# Fitting a nanobody to a GrpB family protein

The chemical problem at this site is that charge and nonpolar surface lie side by side. On a GrpB family protein from Micrococcales, several helices and a strand present arginines, acids and histidines among alanines and a leucine, so a binder must cover hydrophobic patches while accommodating their polar neighbours. Both the structures and the binding effects described here are computed, not measured.

Target sequence: MIELSGHRTEWAEAFRLEAARLTAALHTEVDAIEHIGSTAVPGLVAKPIIDLAARASDGTDPRALGPLLVELGYDPKPAGPTTHAVYARSDGSRRTHLLHVFTADDWEHCNQRLFRDKLLHDASAVRRYQDLKLGLAAAHDDGRAYTAAKLPLIEELLNEERAARGLPPTTAWDK

Starting nanobody: QVQLQESGGGLVQPGGSLRLSCAASGTIFRFPIMGWYRQAPGKERELVASISSSGYTRYAESVEGRFTISRDNVKNTLYLQMNSLKPEDTAMYYCRDAYEDSWGQGTQVTVSS

The predicted pose of the binder on its target:
């Protein structure tokens, strides 16, 4: 069952608290942290998981941060995307945070920040995406089917933002 | 909750310039998108300009070429340089953070001879 929460203003505070923890521990390894994903968008239903994006400093390998991040409760996500590093923090069996780490070269136009920005400035896009998520969750598809069914709309909205910025379209979406 | 504080408004003659600033307090992270909005008496609040953390800008057609939005990501400070001001630019100008949907108190800009 896919469980979605209505948007909670506490998610911005949860992000700020975690960003402070990460900054303190990784101040030489990362030089920017932003809130991404559905919990970063006011008015959008989401699974209550805080997604963070971090930019690795020059010379830092995003995939080599595991030893530092284990002290903060993060483990590498080995089945994650190939385009950047992902680390997960859980409370017991419940995922609470996902940290996405990008090289400086990949940071500027990473899909996660572009998609977040599209939703932050386009209320119609938020309504379309929310309606799709609620409809798919009600169909009681498993998590894999739910994610796959969202991809066509995500790609459409992402490519609208890319076009607005003069970027070529992409068919790549990494979760 | 972040607090936004605008400054730089005032009275100016047509053709003049003003620079608005918006300081964000209580935050250590970069805002994804910030913007300036304005509201003239009897009108709805309208977007003037916005800028992403990557520096991508959007402008209302009525101000394009005359106004320039910029930001300092280290200080989370937003600026609006307003040149060639017209009486039609008279309005209360508001800073907005799209991430928390936060608004400042506003700063008055009045363009009159």
């Amino acid at each position: 069952m896919i469980e979605l929460s209505g948007h909670r203003t506490e998610w911005a505070e949860a992000f700020r608290l975690e960003a402070a923890r990460l900054t303190a521990a990784l101040h030489t390894e990362v030089d920017a942290i932003e809130h991404i994903g559905s919990t970063a968008v006011p008015g959008l239903v989401a699974k209550p998981i805080i997604d963070l994006a971090a930019r690795a400093s020059d010379g830092t390998d995003p995939r080599a941060l595991g030893p530092l991040l284990v002290e903060l409760g993060y483990d590498p996500k080995p089945a994650g995307p190939t385009t950047h590093a992902v680390y997960a923090r859980s409370d017991g069996s419940r995922r609470t945070h996902l940290l996405h780490v990008f090289t400086a070269d990949d940071w500027e136009h990473c899909n996660q920040r572009l998609f977040r920005d599209k939703l932050l400035h386009d209320a119609s896009a938020v309504r379309r995406y929310q309606d799709l998520k609620l409809g798919l969750a009600a169909a009681h598809d498993d998590g894999r089917a739910y994610t796959a069914a969202k991809l066509p709309l995500i790609e459409e909205l992402l490519n609208e933002e890319r076009a607005a910025r003069g970027l070529p379209p992409t068919t790549a979406w990494d979760k | 909750q972040v607090q936004l504080q605008e400054s730089g408004g005032g009275l100016v003659q047509p053709g003049g310039s003003l620079r608005l600033s918006c300081a964000a307090s209580g935050t250590i992270f970069r805002f994804p998108i910030m913007g300036w909005y304005r509201q003239a008496p009897g009108k709805e609040r309208e977007l003037v300009a916005s800028i992403s953390s990557s520096g991508y800008t959007r402008y209302a057609e009525s101000v394009e070429g005359r106004f320039t939005i910029s930001r300092d990501n280290v200080k989370n400070t937003l600026y609006l340089q307003m040149n060639s001001l017209k009486p039609e630019d008279t309005a209360m100008y508001y800073c907005r953070d799209a991430y928390e949907d936060s608004w400042g108190q506003g700063t008055q800009v009045t363009v009159s001879s």

Numbering runs sequentially along each chain, without an antibody scheme. Each step mutates the incumbent, the best design so far.

## Where the CDR loops meet the helices

Step 1 puts leucine in place of the binder's Pro32, a CDR1 residue resting against target Arg116 and Leu120. Relative to the incumbent, predicted binding deteriorates sharply. The variant has no reliable pose, perhaps because proline's compact ring both shapes the loop and fits the space.

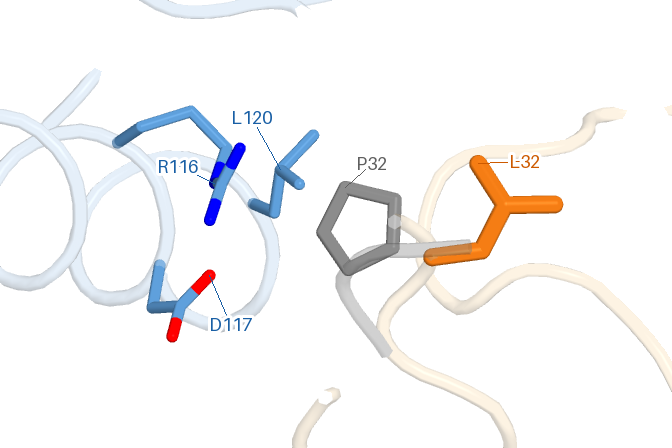
Leucine (orange) in place of Pro32 (gray), overlaid on the earlier pose, with target Arg116, Asp117 and Leu120 (blue). Only one of the repeated predictions is pictured each time, with dashes for its possible hydrogen bonds; the discussion ignores those that don't recur across predictions.

Step 2 tries arginine in place of Tyr56 in CDR2, which lies against target Ala164 and Arg165 and hydrogen-bonds to the Ala164 backbone. The variant is expected to fall far short of the incumbent. No convincing complex forms; a flat ring probably suits this surface better than a positive charge beside Arg165.

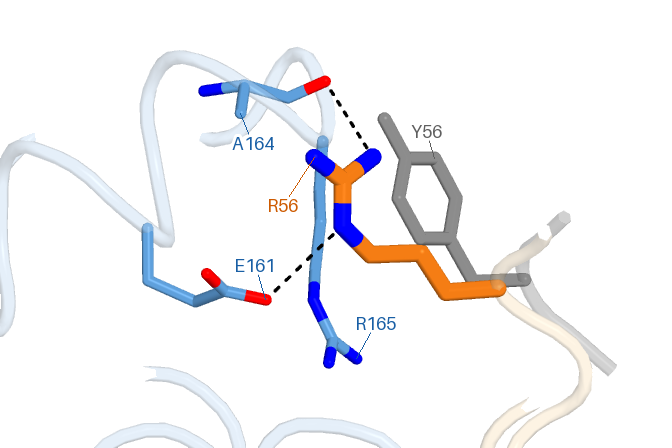
Arginine in place of Tyr56, near target Glu161, Ala164 and Arg165.

Step 3 combines threonine in place of Ser52, which grazes target Asp117 and Arg165, with phenylalanine in place of CDR3's Glu100, which touches target Ala12 and forms a salt bridge with Arg16. This is a worse predicted binder. Thr52 meets Asp117, Phe100 keeps only Ala12, and the binder's Ser54 shifts its hydrogen bond from target Arg113 to Arg165. The lost salt bridge is a plausible cause, though neither mutation is tested alone.

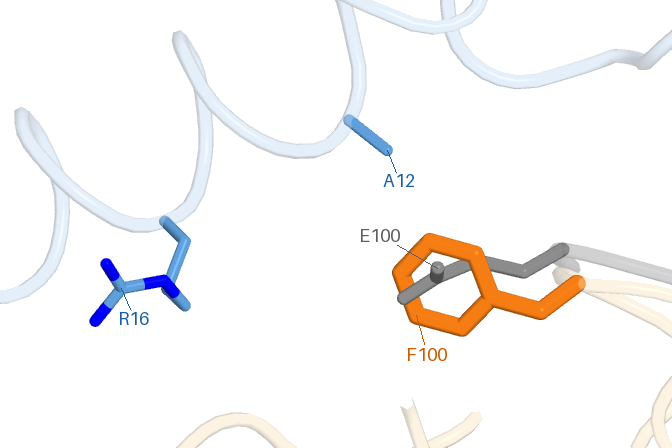
Phenylalanine in place of Glu100, near target Ala12 and Arg16.

## Around the target's His121

Step 4 places leucine at Arg58 in CDR2, where the arginine leans on target His121, hydrogen-bonds to it and pairs with Glu161. With this mutation, predicted recognition deteriorates. Leu58 makes no lasting contact, presumably lacking both the reach and the polar tip.

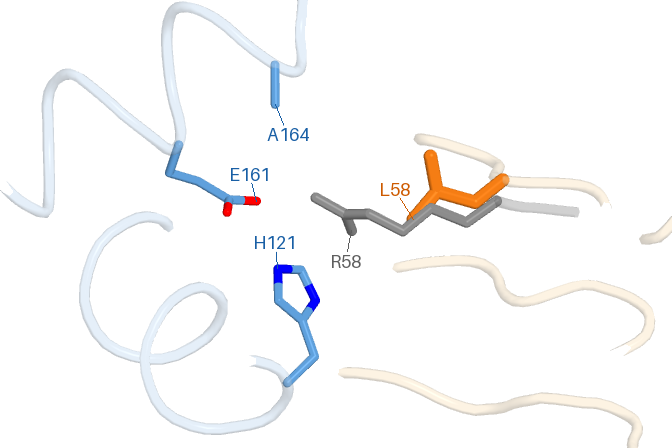
Leucine in place of Arg58, near target His121, Glu161 and Ala164.

Step 5 puts glutamate in place of the same Arg58. Computed binding goes down steeply, and the pose becomes uncertain. An acid facing target Glu161 would turn attraction into repulsion, which may be why it fares worse than leucine.

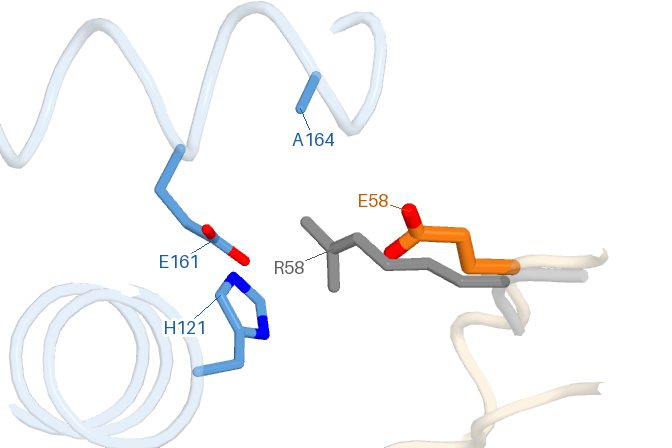
Glutamate in place of Arg58, near target His121, Glu161 and Ala164.

Step 6 makes two CDR1 mutations: glutamine in place of Arg30, which touches target Ala32 and sits near Arg55, and serine in place of Ile33, which lies against target Asp117 and His121. The predicted verdict is a loss. Gln30 hydrogen-bonds to the target's His35 backbone, and the binder's Ser33 and Ala98 touch Leu120. However, Ser54 loses target Arg113 and Glu100 loses Ala12. Serine may be too small here, but the two effects cannot be separated.

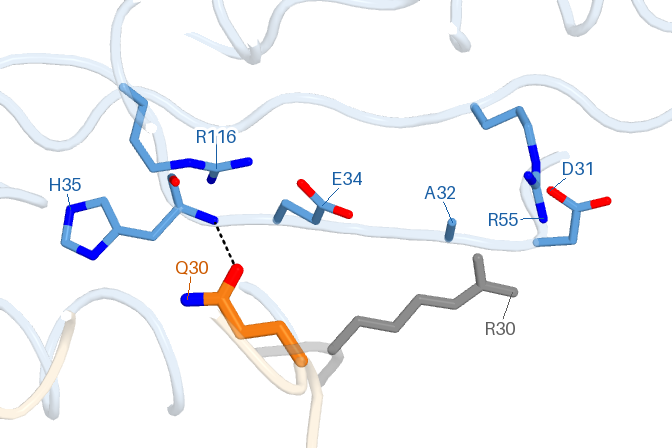
Glutamine in place of Arg30, near target Ala32, Glu34, His35 and Arg55.

Step 7 tries phenylalanine alone in place of Ile33, over target Asp117 and His121. Against the incumbent, modelled binding deteriorates. The ring keeps both partners and adds Leu120, yet the binder's Ser54 again loses its bond to Arg113. Extra packing may come at the price of a small shift nearby.

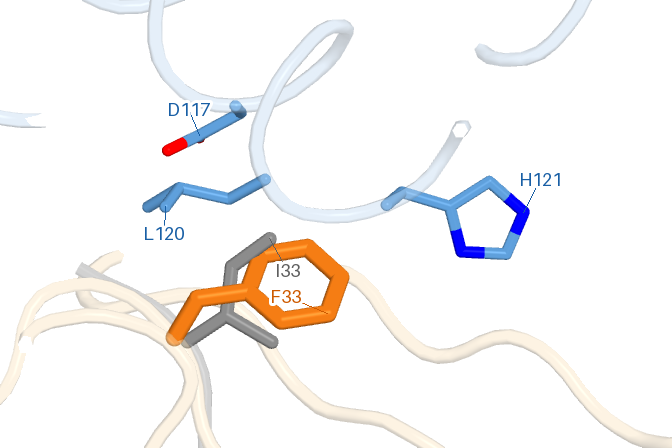
Phenylalanine in place of Ile33, near target Asp117, Leu120 and His121.

Step 8 offers that same surface arginine in place of Ile33. The variant is expected to bind far less well, and it finds no dependable pose. Although target Asp117 looks like a partner, the position seems to need uncharged packing.

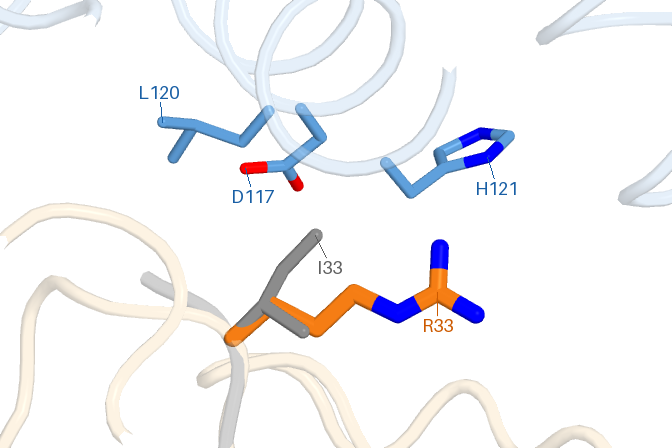
Arginine in place of Ile33, overlaid on the earlier pose, with target Asp117, Leu120 and His121.

## CDR2 and the target's arginines

Step 9 pairs arginine in place of Tyr56 with lysine in place of Arg58, altering the contacts with target Ala164, Arg165, His121 and Glu161. This is a far worse predicted binder, again without a trustworthy pose. Arg56 alone does as much, so we learn little about lysine.

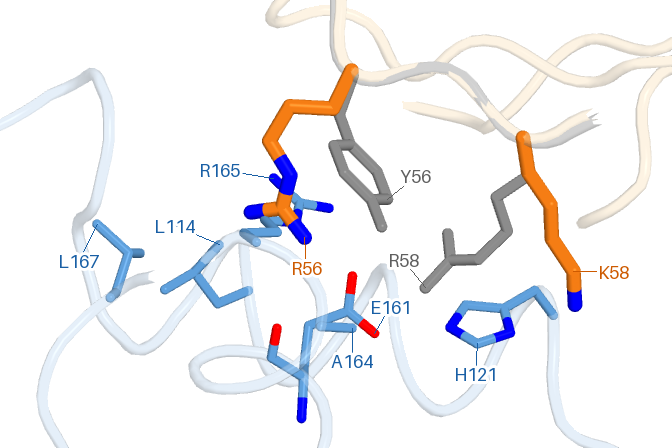
Arginine and lysine in place of Tyr56 and Arg58, overlaid on the earlier pose, with target His121, Glu161, Ala164 and Arg165.

Step 10 puts aspartate in place of Ser54, which hydrogen-bonds to target Arg113. Recognition is predicted to improve, and this variant becomes the incumbent. Asp54 forms a salt bridge with Arg113, probably strengthening an existing contact by adding complementary charge on a short side chain.

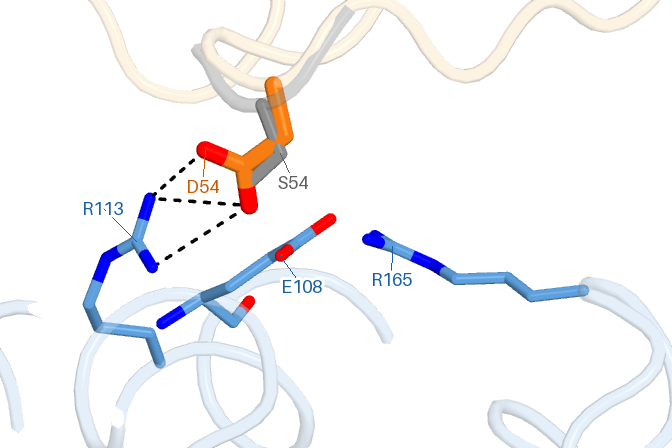
Aspartate in place of Ser54, near target Glu108, Arg113 and Arg165.

## Packing and charge across CDR1 and CDR2

Step 11 tries tyrosine in place of Ile33, still against target Asp117 and His121. Computed binding stays about flat, so isoleucine remains. Tyr33 adds Leu120, just as phenylalanine does. The contacts do not explain their different outcomes, although Asp54 is now present and may hold Arg113 more securely.

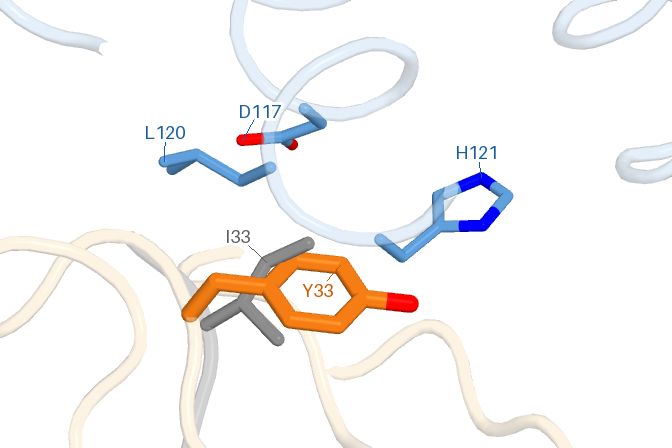
Tyrosine in place of Ile33, near target Asp117, Leu120 and His121.

Step 12 combines tryptophan in place of CDR1's Thr27, which only brushes target Arg16, with aspartate in place of Arg58, the partner of target His121 and Glu161. The predicted verdict is a heavy loss. Neither new residue holds a contact. The glutamate result makes Asp58 the likelier cause, but tryptophan may contribute.

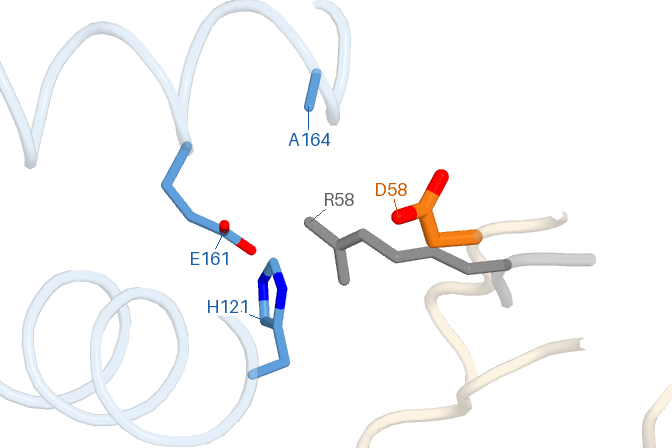
Aspartate in place of Arg58, near target His121, Glu161 and Ala164.

Step 13 places glutamate alone at Thr27, on the fringe of target Arg16. Modelled binding is essentially unchanged, and threonine stays. Glu27 forms no stable salt bridge, suggesting that the position is too peripheral to use that charge.

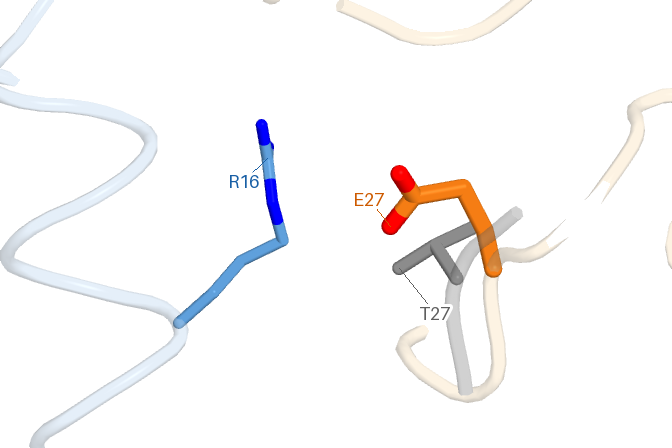
Glutamate in place of Thr27, near target Arg16.

Step 14 puts asparagine in place of Tyr56, over target Ala164 and Arg165. The variant is expected to fall short of the incumbent. Asn56 still touches Arg165 but loses both the packing and the backbone hydrogen bond at Ala164, probably because it is too short.

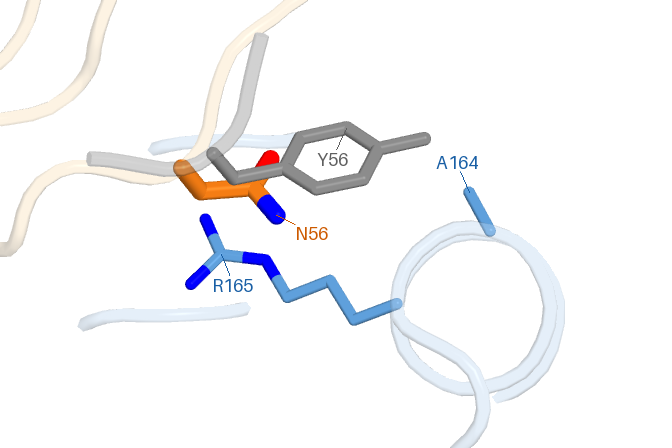
Asparagine in place of Tyr56, near target Ala164 and Arg165.

Step 15 tries valine in place of Arg30, whose charge now sits near target Arg55 and Arg113. This is a better predicted binder and becomes the incumbent. Val30 has no persistent contact, while the binder's Ile33 trades His121 for Leu120. Relief of repulsion is the likely benefit. Glutamine also removes that charge in step 6, but Ser33 may mask any gain there.

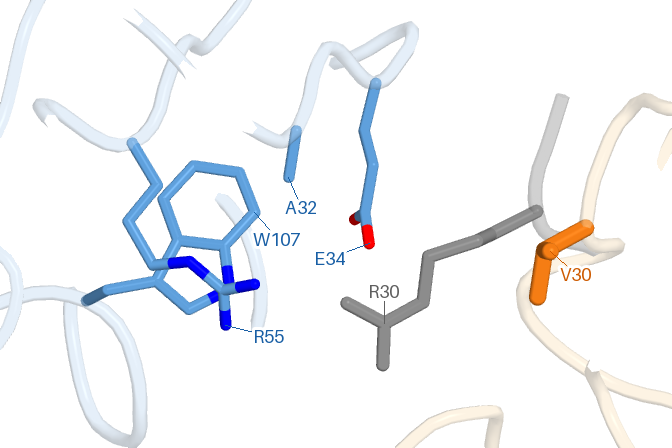
Valine in place of Arg30, near target Ala32, Glu34, Arg55 and Trp107.

Step 16 combines leucine in place of Phe31, which has no regular target contact, with glycine in place of Ser53, now only skimming target Glu34 and Arg113. Predicted recognition improves, and both mutations are carried forward. Neither new residue engages the target consistently, so the contacts explain nothing and neither can take the credit alone.

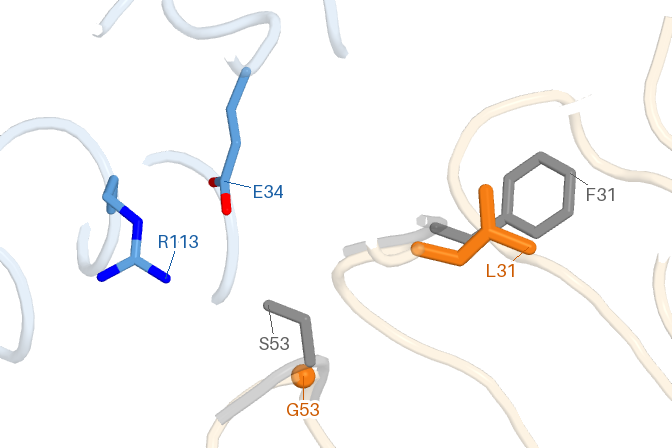
Leucine in place of Phe31 and glycine in place of Ser53, with target Glu34 and Arg113.

Step 17 returns to tyrosine in place of Ile33, which by now covers target Asp117, Leu120 and His121. Computed binding stays roughly level, and isoleucine is retained. Tyr33 meets the same residues, while the binder's Asp54 comes near the like-charged target Glu34. The larger ring appears to add nothing useful.

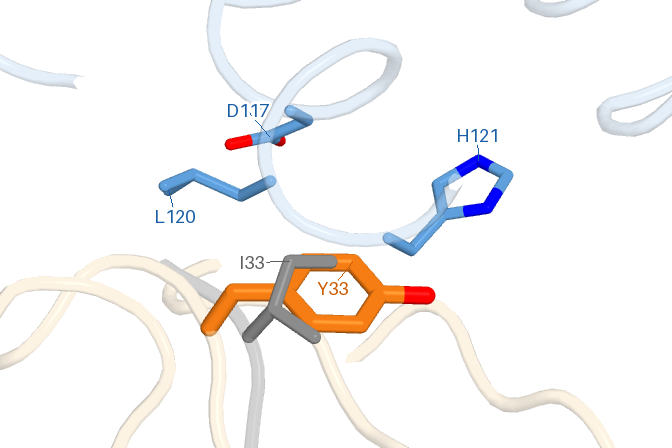
Tyrosine in place of Ile33, near target Asp117, Leu120 and His121.

## The interface as a whole

The best design is that of step 16, carrying Val30, Leu31, Gly53 and Asp54. It is predicted to bind far better than the starting nanobody, with a confidently modelled interface.

Final sequence: QVQLQESGGGLVQPGGSLRLSCAASGTIFVLPIMGWYRQAPGKERELVASISGDGYTRYAESVEGRFTISRDNVKNTLYLQMNSLKPEDTAMYYCRDAYEDSWGQGTQVTVSS

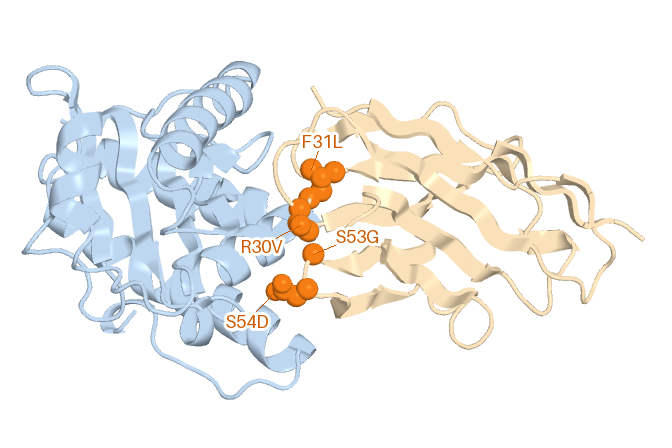
The final complex, with the target pale blue, the binder pale orange and the mutated side chains as orange spheres.

The predictions favor a CDR2 with a short acid at position 54 for target Arg113, tyrosine at 56 for Ala164 and Arg165, and arginine at 58 for His121 and Glu161. In CDR1 they favor proline at 32 and isoleucine, or equally tyrosine, at 33, covering the surface around target Leu120.

The binder's Ile28 and Phe29 meet target Phe15, and Tyr99 contacts target Ala12, His35 and Ala40, though none of these three is varied. Glu100 seems worth keeping for its salt bridge to target Arg16. Leu31 and Gly53 are supported only as a pair.

The predictions argue against arginine at binder positions 30, 33 and 56, against replacing Pro32 with leucine or shortening Tyr56, and against leucine or an acid at 58. Charge appears to help where it reaches an opposite partner without disturbing the packing.